# Nanobody mutations against a Roadblock/LAMTOR2 domain protein

The target is a Roadblock/LAMTOR2 domain-containing protein from Selaginella moellendorffii.

Target sequence: MQYVSEETLKSISSHKGIVGTILTDSLGIPIKSSMDHATTTQYARYVALIVMKSKNLAADIEPTDTMMLVRVRTKLHELIVVPSEDYYIIIVQKVVVGDEHQHHQHHHQRQ

Starting nanobody, numbered sequentially along the chain: QVQLQESGGGLVQAGGSLRLSCAASGSIFSIDEQGWYRQAPGKQRELLASISDKGKTDYADSVKDRFTISRDNAKNTVYLQINSLKPEDTAVYYCNSVEKDSGSDYDYYWGQGTQVTVSS

The predicted pose of the binder on its target:
């Protein structure tokens, strides 16, 4: 368990697009974060509930299956929650397509 | 490492008051923020009050007229005064300390909790 959490966090943090990582216990309580307290609390607040409901869904579909992770993709970010035995790893990744940033606001607001 | 020890919980009648204490020991040079949380059975742990290293306090709306956080730096102790207690305040109360490490990560330390039970 400890090896996966520590080395996995270091490896993930080195990848492009990673905004931050949070380690929580199985109740979603923060243990370690690369982000400030306010941001960490916002991302961790519902993670235990999301994991529990997602595990229940997977088990209802196929009782012999095992949930590996949950992804929540928004317009700006992808939240990836990886449950381990006693910890959750929350990865916040930027969703970037280089051609999106000028389409609506900047073009219409030019003089 | 930071070690936290809560005390001051117990059984109290509705309308009563308690003063919770959270004594910090160990390596406490990098404290960024300290706080009090509670968790009732079947509910998520909720933040009640926090105090920054410079003394700025913040409160959850649900408790800000009844709860007061304070700190005694000489004793490395954070307090939560909880007044006008109601049965719905029954929970385990936890203190925490958030520290910024040398690698610019934030490390969270939690106490074991102290039970508060409010009877009608």
């Amino acid at each position: 368990m400890q090896y996966v959490s520590e080395e996995t966090l270091k490896s993930i943090s080195s990848h492009k697009g990673i905004v931050g990582t949070i380690l929580t216990d199985s109740l979603g309580i923060p243990i370690k974060s690369s982000m400030d307290h306010a941001t960490t609390t916002q991302y961790a607040r519902y993670v235990a509930l999301i994991v529990m409901k997602s595990k229940n869904l997977a088990a209802d579909i196929e009782p012999t299956d095992t949930m590996m992770l949950v992804r929540v993709r928004t317009k700006l970010h992808e939240l990836i929650v990886v449950p381990s035995e006693d910890y959750y790893i929350i990865i916040v990744q930027k969703v970037v397509v280089g051609d999106e940033h000028q389409h609506h606001q900047h073009h219409h607001q030019r003089q | 490492q930071v070690q936290l020890q809560e005390s001051g919980g117990g059984l109290v009648q509705a309308g009563g008051s308690l003063r919770l204490s959270c004594a910090a020991s160990g390596s406490i040079f990098s404290i960024d923020e300290q706080g009090w949380y509670r968790q009732a059975p079947g509910k998520q742990r909720e933040l009640l009050a926090s105090i920054s290293d410079k003394g700025k306090t913040d409160y959850a709306d649900s408790v800000k007229d009844r709860f007061t956080i304070s700190r005694d730096n000489a004793k490395n102790t954070v307090y939560l005064q909880i007044n006008s207690l109601k049965p719905e305040d029954t929970a385990v109360y936890y203190c925490n300390s958030v520290e910024k490490d040398s690698g610019s990560d934030y490390d969270y330390y939690w106490g074991q909790g102290t039970q508060v039970t409010v009877s009608s």

All structures and binding effects here come from computation, not from measurement.

## 1. Glu33Leu/Asp105Lys

Predicted affinity after Glu33Leu/Asp105Lys is essentially unchanged, so the starting nanobody remains the reference, the best design so far. In the binder's CDR1, Leu33 rests against target His37, which glutamate only grazed. In CDR3, Lys105 lies against target Lys32 as aspartate did, despite the reversed charge. Binder Tyr106 also loses its contact with target Asp36, so small gains and losses may cancel.

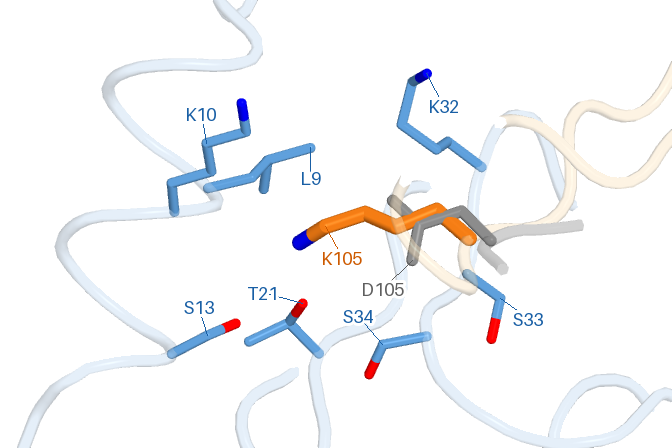
Asp105Lys, with the old side chain in gray, the new one in orange and target residues, including Lys32, Ser33 and Ser34, in blue. In every panel, a dashed line is a polar contact in that particular model; the description keeps to bonds found in a majority of the models.

## 2. Tyr106Lys/Asp107Glu

The complex bearing Tyr106Lys/Asp107Glu is predicted to be looser than the reference. Both positions are in CDR3. Glu107 keeps the salt bridge to target Lys32 and adds packing against it. Lys106 keeps the main-chain hydrogen bond to target Ser33 but gives up the tyrosine's contacts with target Met35 and Asp36. That loss is a plausible cause, though this candidate cannot separate the two mutations.

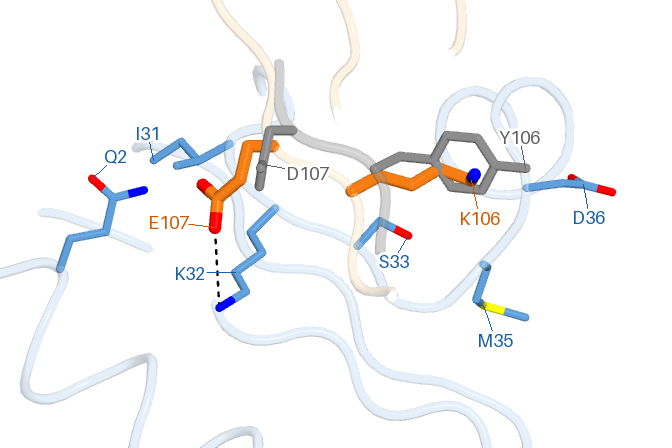
Tyr106Lys/Asp107Glu with target residues including Lys32, Ser33, Met35 and Asp36.

## 3. Tyr106Gln

The modeled complex suggests that Tyr106Gln loosens binding relative to the reference. Again the backbone bond to target Ser33 survives while packing against Met35 and Asp36 disappears. Binder Asp101 also ends up near the like-charged target Glu6. A flexible polar side chain appears to cover this target loop less well than a broad aromatic ring.

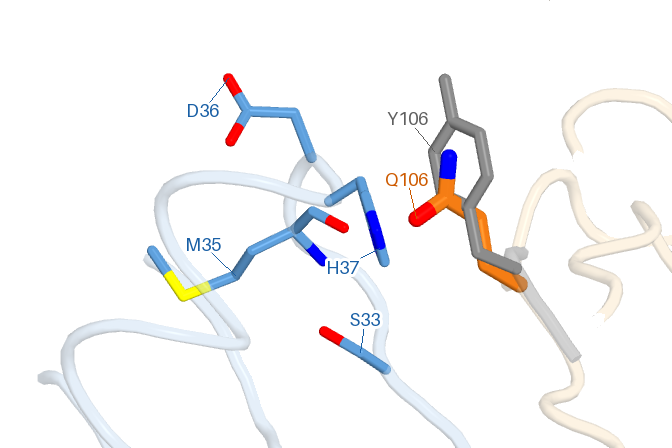
Tyr106Gln with target Ser33, Met35, Asp36 and His37.

## 4. Tyr108Lys

The Tyr108Lys form of the binder is expected to grip the target less tightly than the reference. Tyr108, in CDR3, nestles against target Pro30, Ile31, His37 and Thr40, hydrogen-bonds to His37 and pairs its backbone with that of Ile31. With lysine, the nanobody docks differently: Lys108 forms a salt bridge to target Asp25 and leans on Ile29. The new charge pair apparently cannot replace a ring that helps set the binder's orientation.

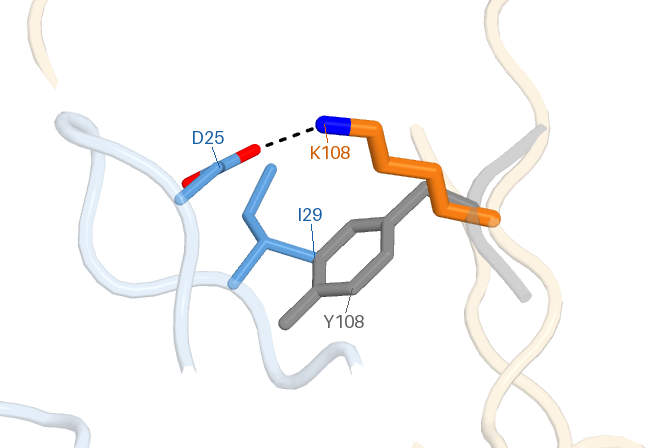
Tyr108Lys with target Asp25 and Ile29, the old binder superimposed on the new pose.

## 5. Asp105Ser/Tyr108Leu

Computed against the reference, Asp105Ser/Tyr108Leu comes out negative for binding. Ser105 only brushes target residues 32 to 34, where aspartate lay against Lys32. Leu108 keeps target Pro30 and Ile31, including the backbone bond, and adds Lys32, but no longer reaches His37 or Thr40. Binder framework residue Tyr37 gains a contact with target His37. Leucine may be too small to span from the target's strand to its helix, although either mutation could contribute.

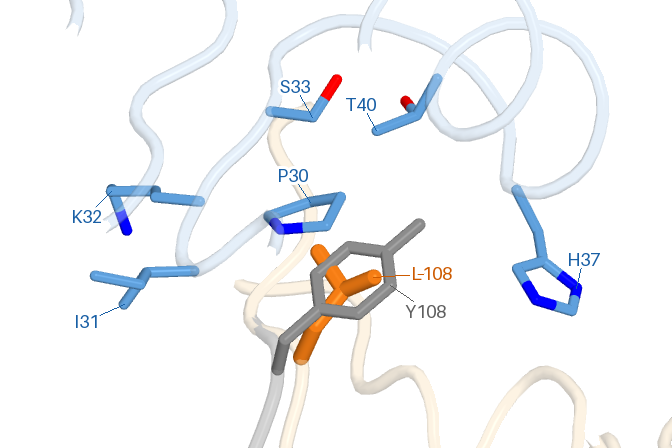
Tyr108Leu with target residues including Pro30, Ile31, His37 and Thr40.

## 6. Tyr108Trp

When it comes to Tyr108Trp, predicted binding gets better, and this candidate becomes the reference. Tryptophan keeps the tyrosine's packing partners and the backbone bond to target Ile31, but drops the hydrogen bond to His37. Elsewhere, binder Tyr37 hydrogen-bonds to target Thr41, binder Leu47 meets target His37, and binder Tyr106 meets target Ser34. A large aromatic surface, with the contacts gained around it, seems to be worth more than the lost hydrogen bond.

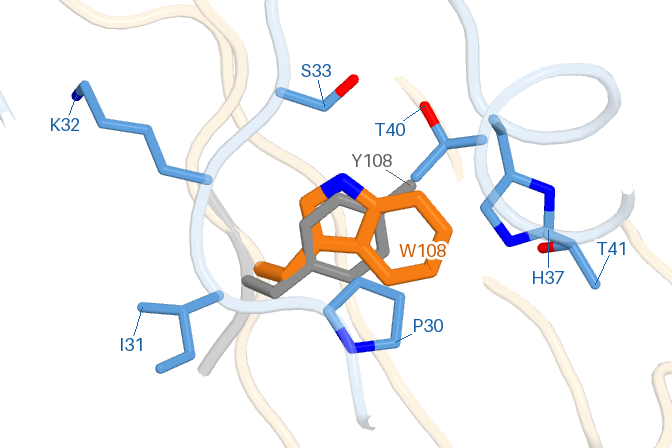
Tyr108Trp with target residues including Pro30, Ile31, His37, Thr40 and Thr41.

## 7. Glu33Thr

Predicted affinity after Glu33Thr is improved, and the mutation joins Trp108 in the reference. In the Trp108 background, binder Glu33 already sits against target His37. Threonine does the same, while binder Val98 loses its contact with that histidine. The contacts therefore do not explain the gain. One possibility is that a compact neutral residue costs less to shield from water than a carboxylate.

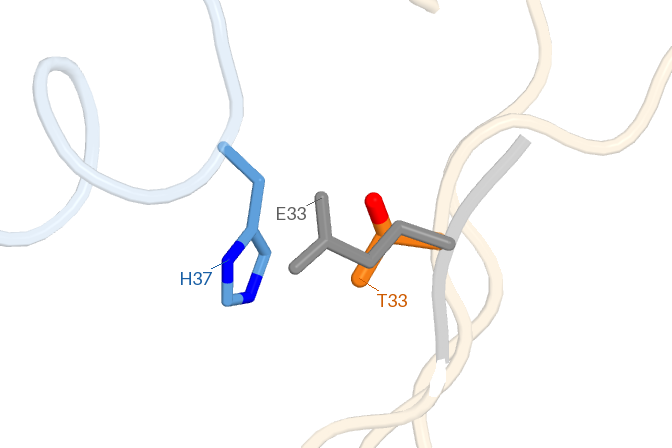
Glu33Thr with target His37.

## 8. Tyr106Ser

With Tyr106Ser, the modeled complex is likely looser than the reference. Tyrosine lies along target Ser33, Ser34, Met35 and Asp36. Serine keeps the main-chain pairing with target Ser33 and adds a hydrogen bond to the same backbone, but all the packing goes. The extra polar bond seems a poor trade for the ring.

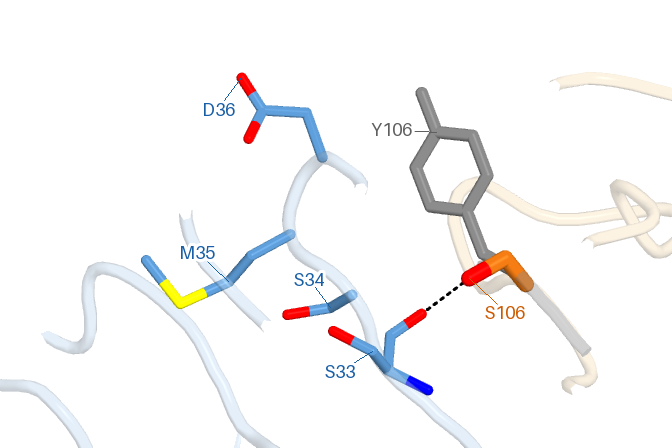
Tyr106Ser with target Ser33, Ser34, Met35 and Asp36.

## 9. Ser104Gly

The modeled complex suggests that Ser104Gly makes no real difference to binding, and the reference stands. Ser104, in CDR3, only skims target Ser34, and glycine has no consistent contact with the target. Removing the side chain probably costs little because it was contributing little.

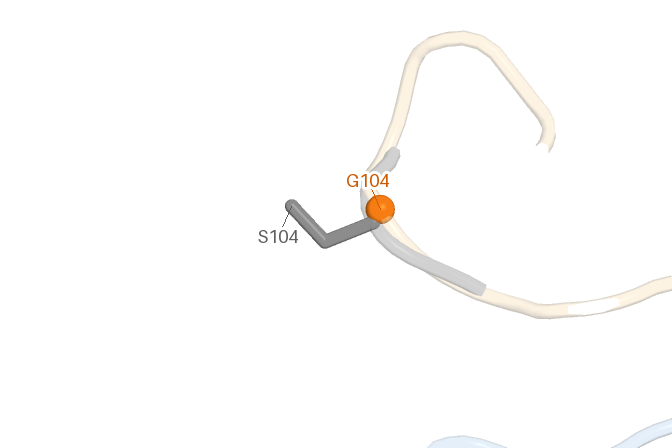
Ser104Gly, with no target residue near enough to be drawn.

## 10. Thr33His

The Thr33His form is predicted to grip the target about as tightly as the reference, so threonine stays. Both side chains rest on target His37, and binder Leu47 picks up a contact with target Thr41. Binder position 33 appears to have room for a ring without gaining from it.

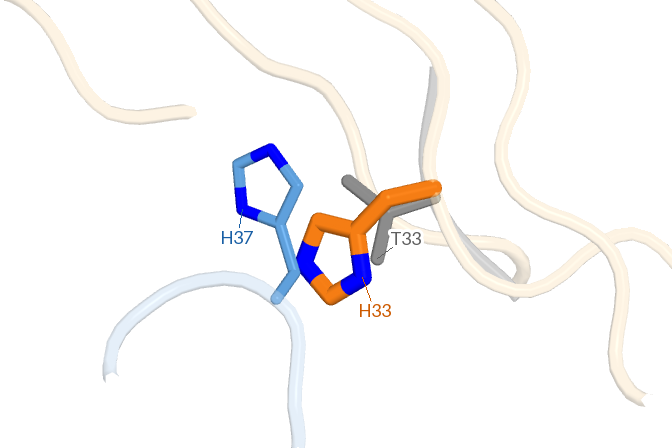
Thr33His with target His37.

## 11. Ser104Gly/Asp105Trp

Computed against the reference, Ser104Gly/Asp105Trp comes out positive for binding, and both mutations are carried forward. Where Asp105 packed only against target Lys32, Trp105 reaches Leu9, Lys10 and Ser13 on a target helix, Thr21, Lys32 and Ser33 on the strands, and Ser34 in the adjoining loop. The broad indole suits a surface offering leucine and the aliphatic stems of lysines.

Binder position 104 still only grazes target Ser34. Since Ser104Gly alone is neutral in candidate 9, tryptophan is the likely source of the gain.

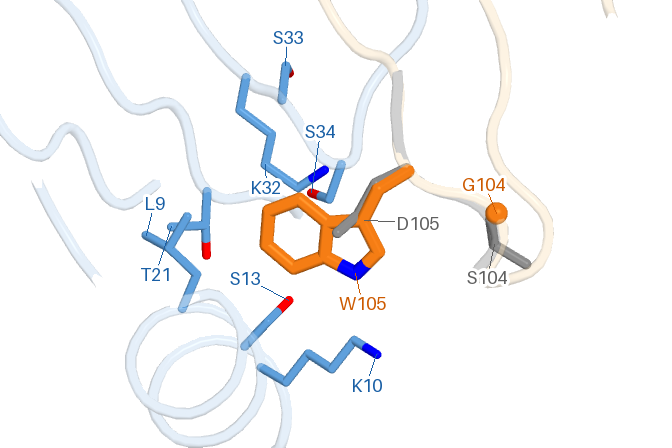
Ser104Gly/Asp105Trp with target Leu9, Lys10, Ser13, Thr21, Lys32, Ser33 and Ser34.

## 12. Thr33Ser/Gly104Tyr

As for Thr33Ser/Gly104Tyr, predicted binding gets worse than in the reference. Binder Ser33 replaces threonine's packing against target His37 with a hydrogen bond, and that histidine regains binder Val98 but loses binder Leu47. Tyr104, for all its size, hardly meets target Ser33 and Ser34. The cost could lie in the missing threonine methyl group, in a bulky ring with little to rest on, or in both.

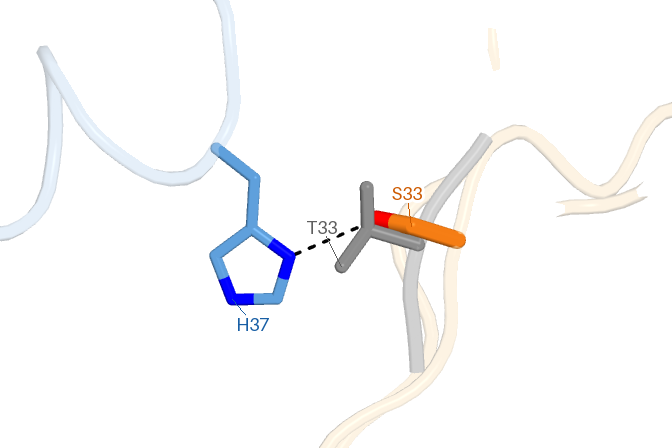
Thr33Ser with target His37.

## 13. Trp105Gln/Tyr106Leu

Predicted affinity after Trp105Gln/Tyr106Leu is reduced relative to the reference. Gln105 retains only target Lys32 and Ser34, losing the helix entirely. Leu106 keeps the backbone bond to target Ser33 and touches Asp36 and His37, but no longer covers Ser33 through Met35. Both mutations remove aromatic surface, and their shares of the loss cannot be separated.

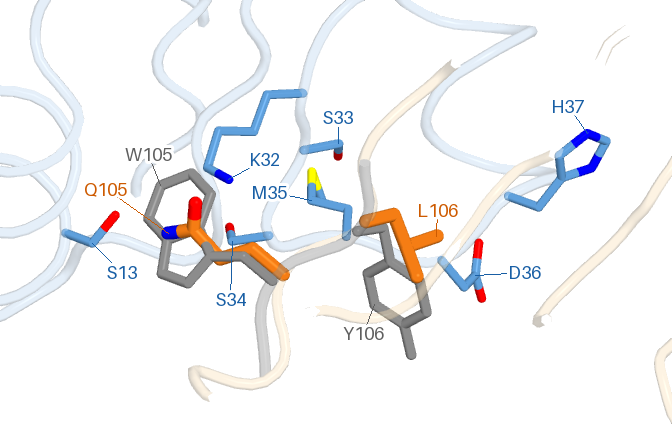
Trp105Gln/Tyr106Leu with target Ser13 and Lys32 through His37.

## 14. Thr33Val

The complex bearing Thr33Val is predicted to be about as tight as the reference, which keeps threonine. Valine has nearly the same shape and sits against target His37 too. This suggests that the threonine hydroxyl is dispensable and that modest packing is enough here.

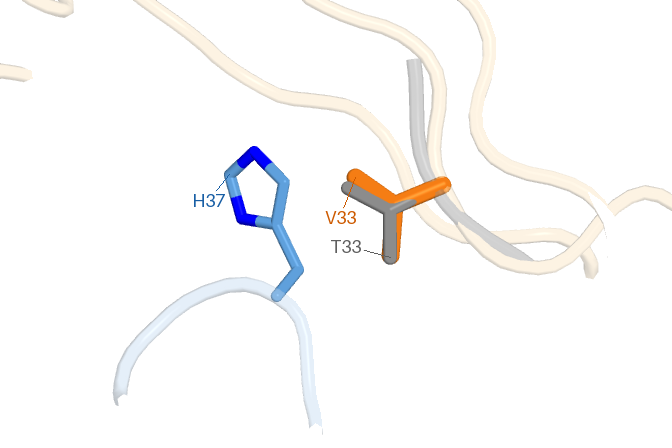
Thr33Val with target His37.

## 15. Tyr106Glu

The modeled complex suggests that Tyr106Glu greatly loosens binding relative to the reference. Glutamate keeps the backbone bond to target Ser33, touches Asp36 and His37, and hydrogen-bonds to the His37 backbone, but loses the packing along Ser33 through Met35. A new salt bridge between binder Asp101 and target Lys10 does not compensate. Placing a carboxylate beside target Asp36 may add charge repulsion to the cost of losing the ring.

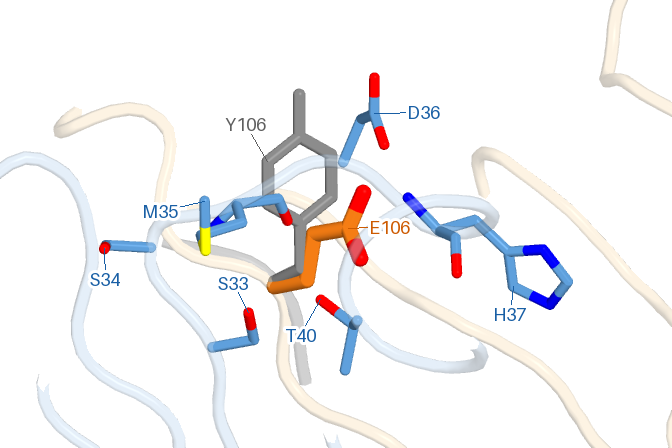
Tyr106Glu with target Ser33 through His37 and Thr40.

## 16. Asp32Gly/Gly104Glu

The Asp32Gly/Gly104Glu form is expected to hold the target less tightly than the reference. In CDR1, glycine loses the aspartate's glancing contact with target His37, which binder Val98 now touches. Glu104 only skims target Ser33 and Ser34. These small contact changes do not explain the result. Altered loop flexibility or charge placement might be involved.

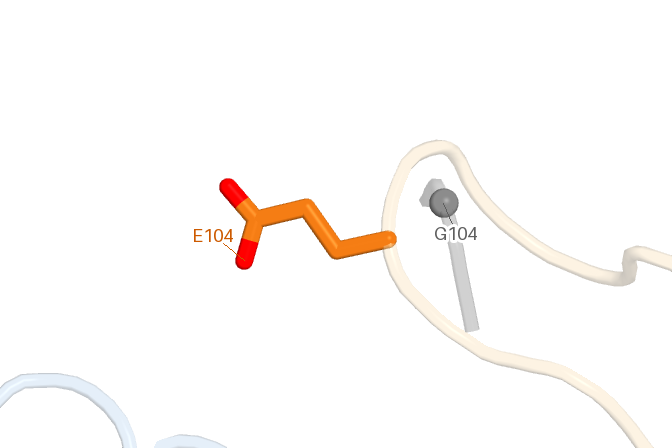
Gly104Glu, with no target residue near enough to be drawn.

## 17. Ser50Arg/Tyr106Glu

Computed against the reference, Ser50Arg/Tyr106Glu comes out negative for binding, and neither mutation is kept. In CDR2, Arg50 presses against target His37, which serine scarcely reached. Glu106 again sits by target Asp36 and bonds to the backbones of Ser33 and His37, without the tyrosine's broad coverage.

Binder Gln44 gains packing against target Arg45, and binder Asp101 pairs with target Lys10. However, binder Thr33 and Leu47 lose target His37, and binder Tyr37 loses its bond to target Thr41. The drop is smaller than with Tyr106Glu alone, so arginine may offset part of it.

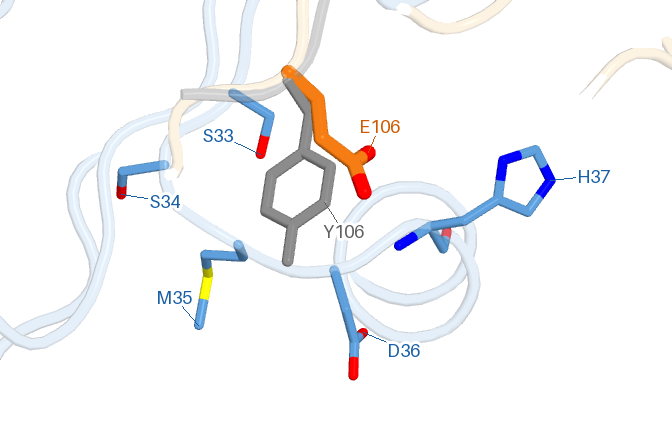
Tyr106Glu with target Ser33 through His37.

## Final design

The best design is candidate 11, which carries Glu33Thr/Ser104Gly/Asp105Trp/Tyr108Trp relative to the start. It is predicted to bind far better than the starting nanobody, and its interface is modeled with confidence.

Final sequence: QVQLQESGGGLVQAGGSLRLSCAASGSIFSIDTQGWYRQAPGKQRELLASISDKGKTDYADSVKDRFTISRDNAKNTVYLQINSLKPEDTAVYYCNSVEKDSGGWYDWYWGQGTQVTVSS

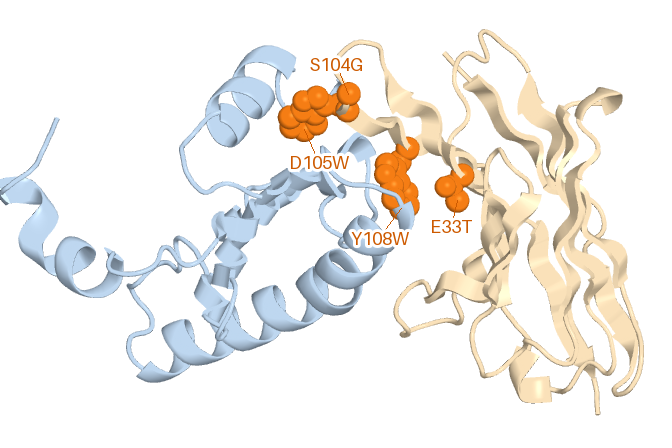
The whole final complex, with the target in pale blue, the binder in pale orange and the side chains that differ from the start as orange spheres.

## What this target wants from a binder

The predictions favor an aromatic CDR3 laid along the target's Ile31 to Ser33 strand and held by backbone hydrogen bonds from binder positions 106 and 108. Tryptophan at 105 bridges from that strand to the helix bearing target Leu9 and Ser13. Tyrosine at 106 covers the target's Ser34 to Asp36 loop, and every candidate that replaces it fares worse, even with the backbone bond intact. Tryptophan at 108 spans from target Pro30 and Ile31 to His37 and Thr40.

Around this core, binder Asp101 and Asp107 form salt bridges with target Lys32. In the framework, binder Tyr37 and Leu47 engage target His37 and Thr41, binder Gln44 meets target Arg45 and Tyr46, and binder Arg45 and Trp110 rest on target Ile29. None of these binder residues is mutated on its own, so their importance is inferred from the model. At binder position 33, threonine is favored over glutamate, with valine and histidine about as good as threonine. Position 104 accepts glycine or serine.

The predictions disfavor trading the CDR3 rings for smaller or charged side chains, above all glutamate at 106, even when a new hydrogen bond or salt bridge results. Bulky or acidic residues at 104 and serine at binder position 33 also merit caution, though they appear only in paired mutations.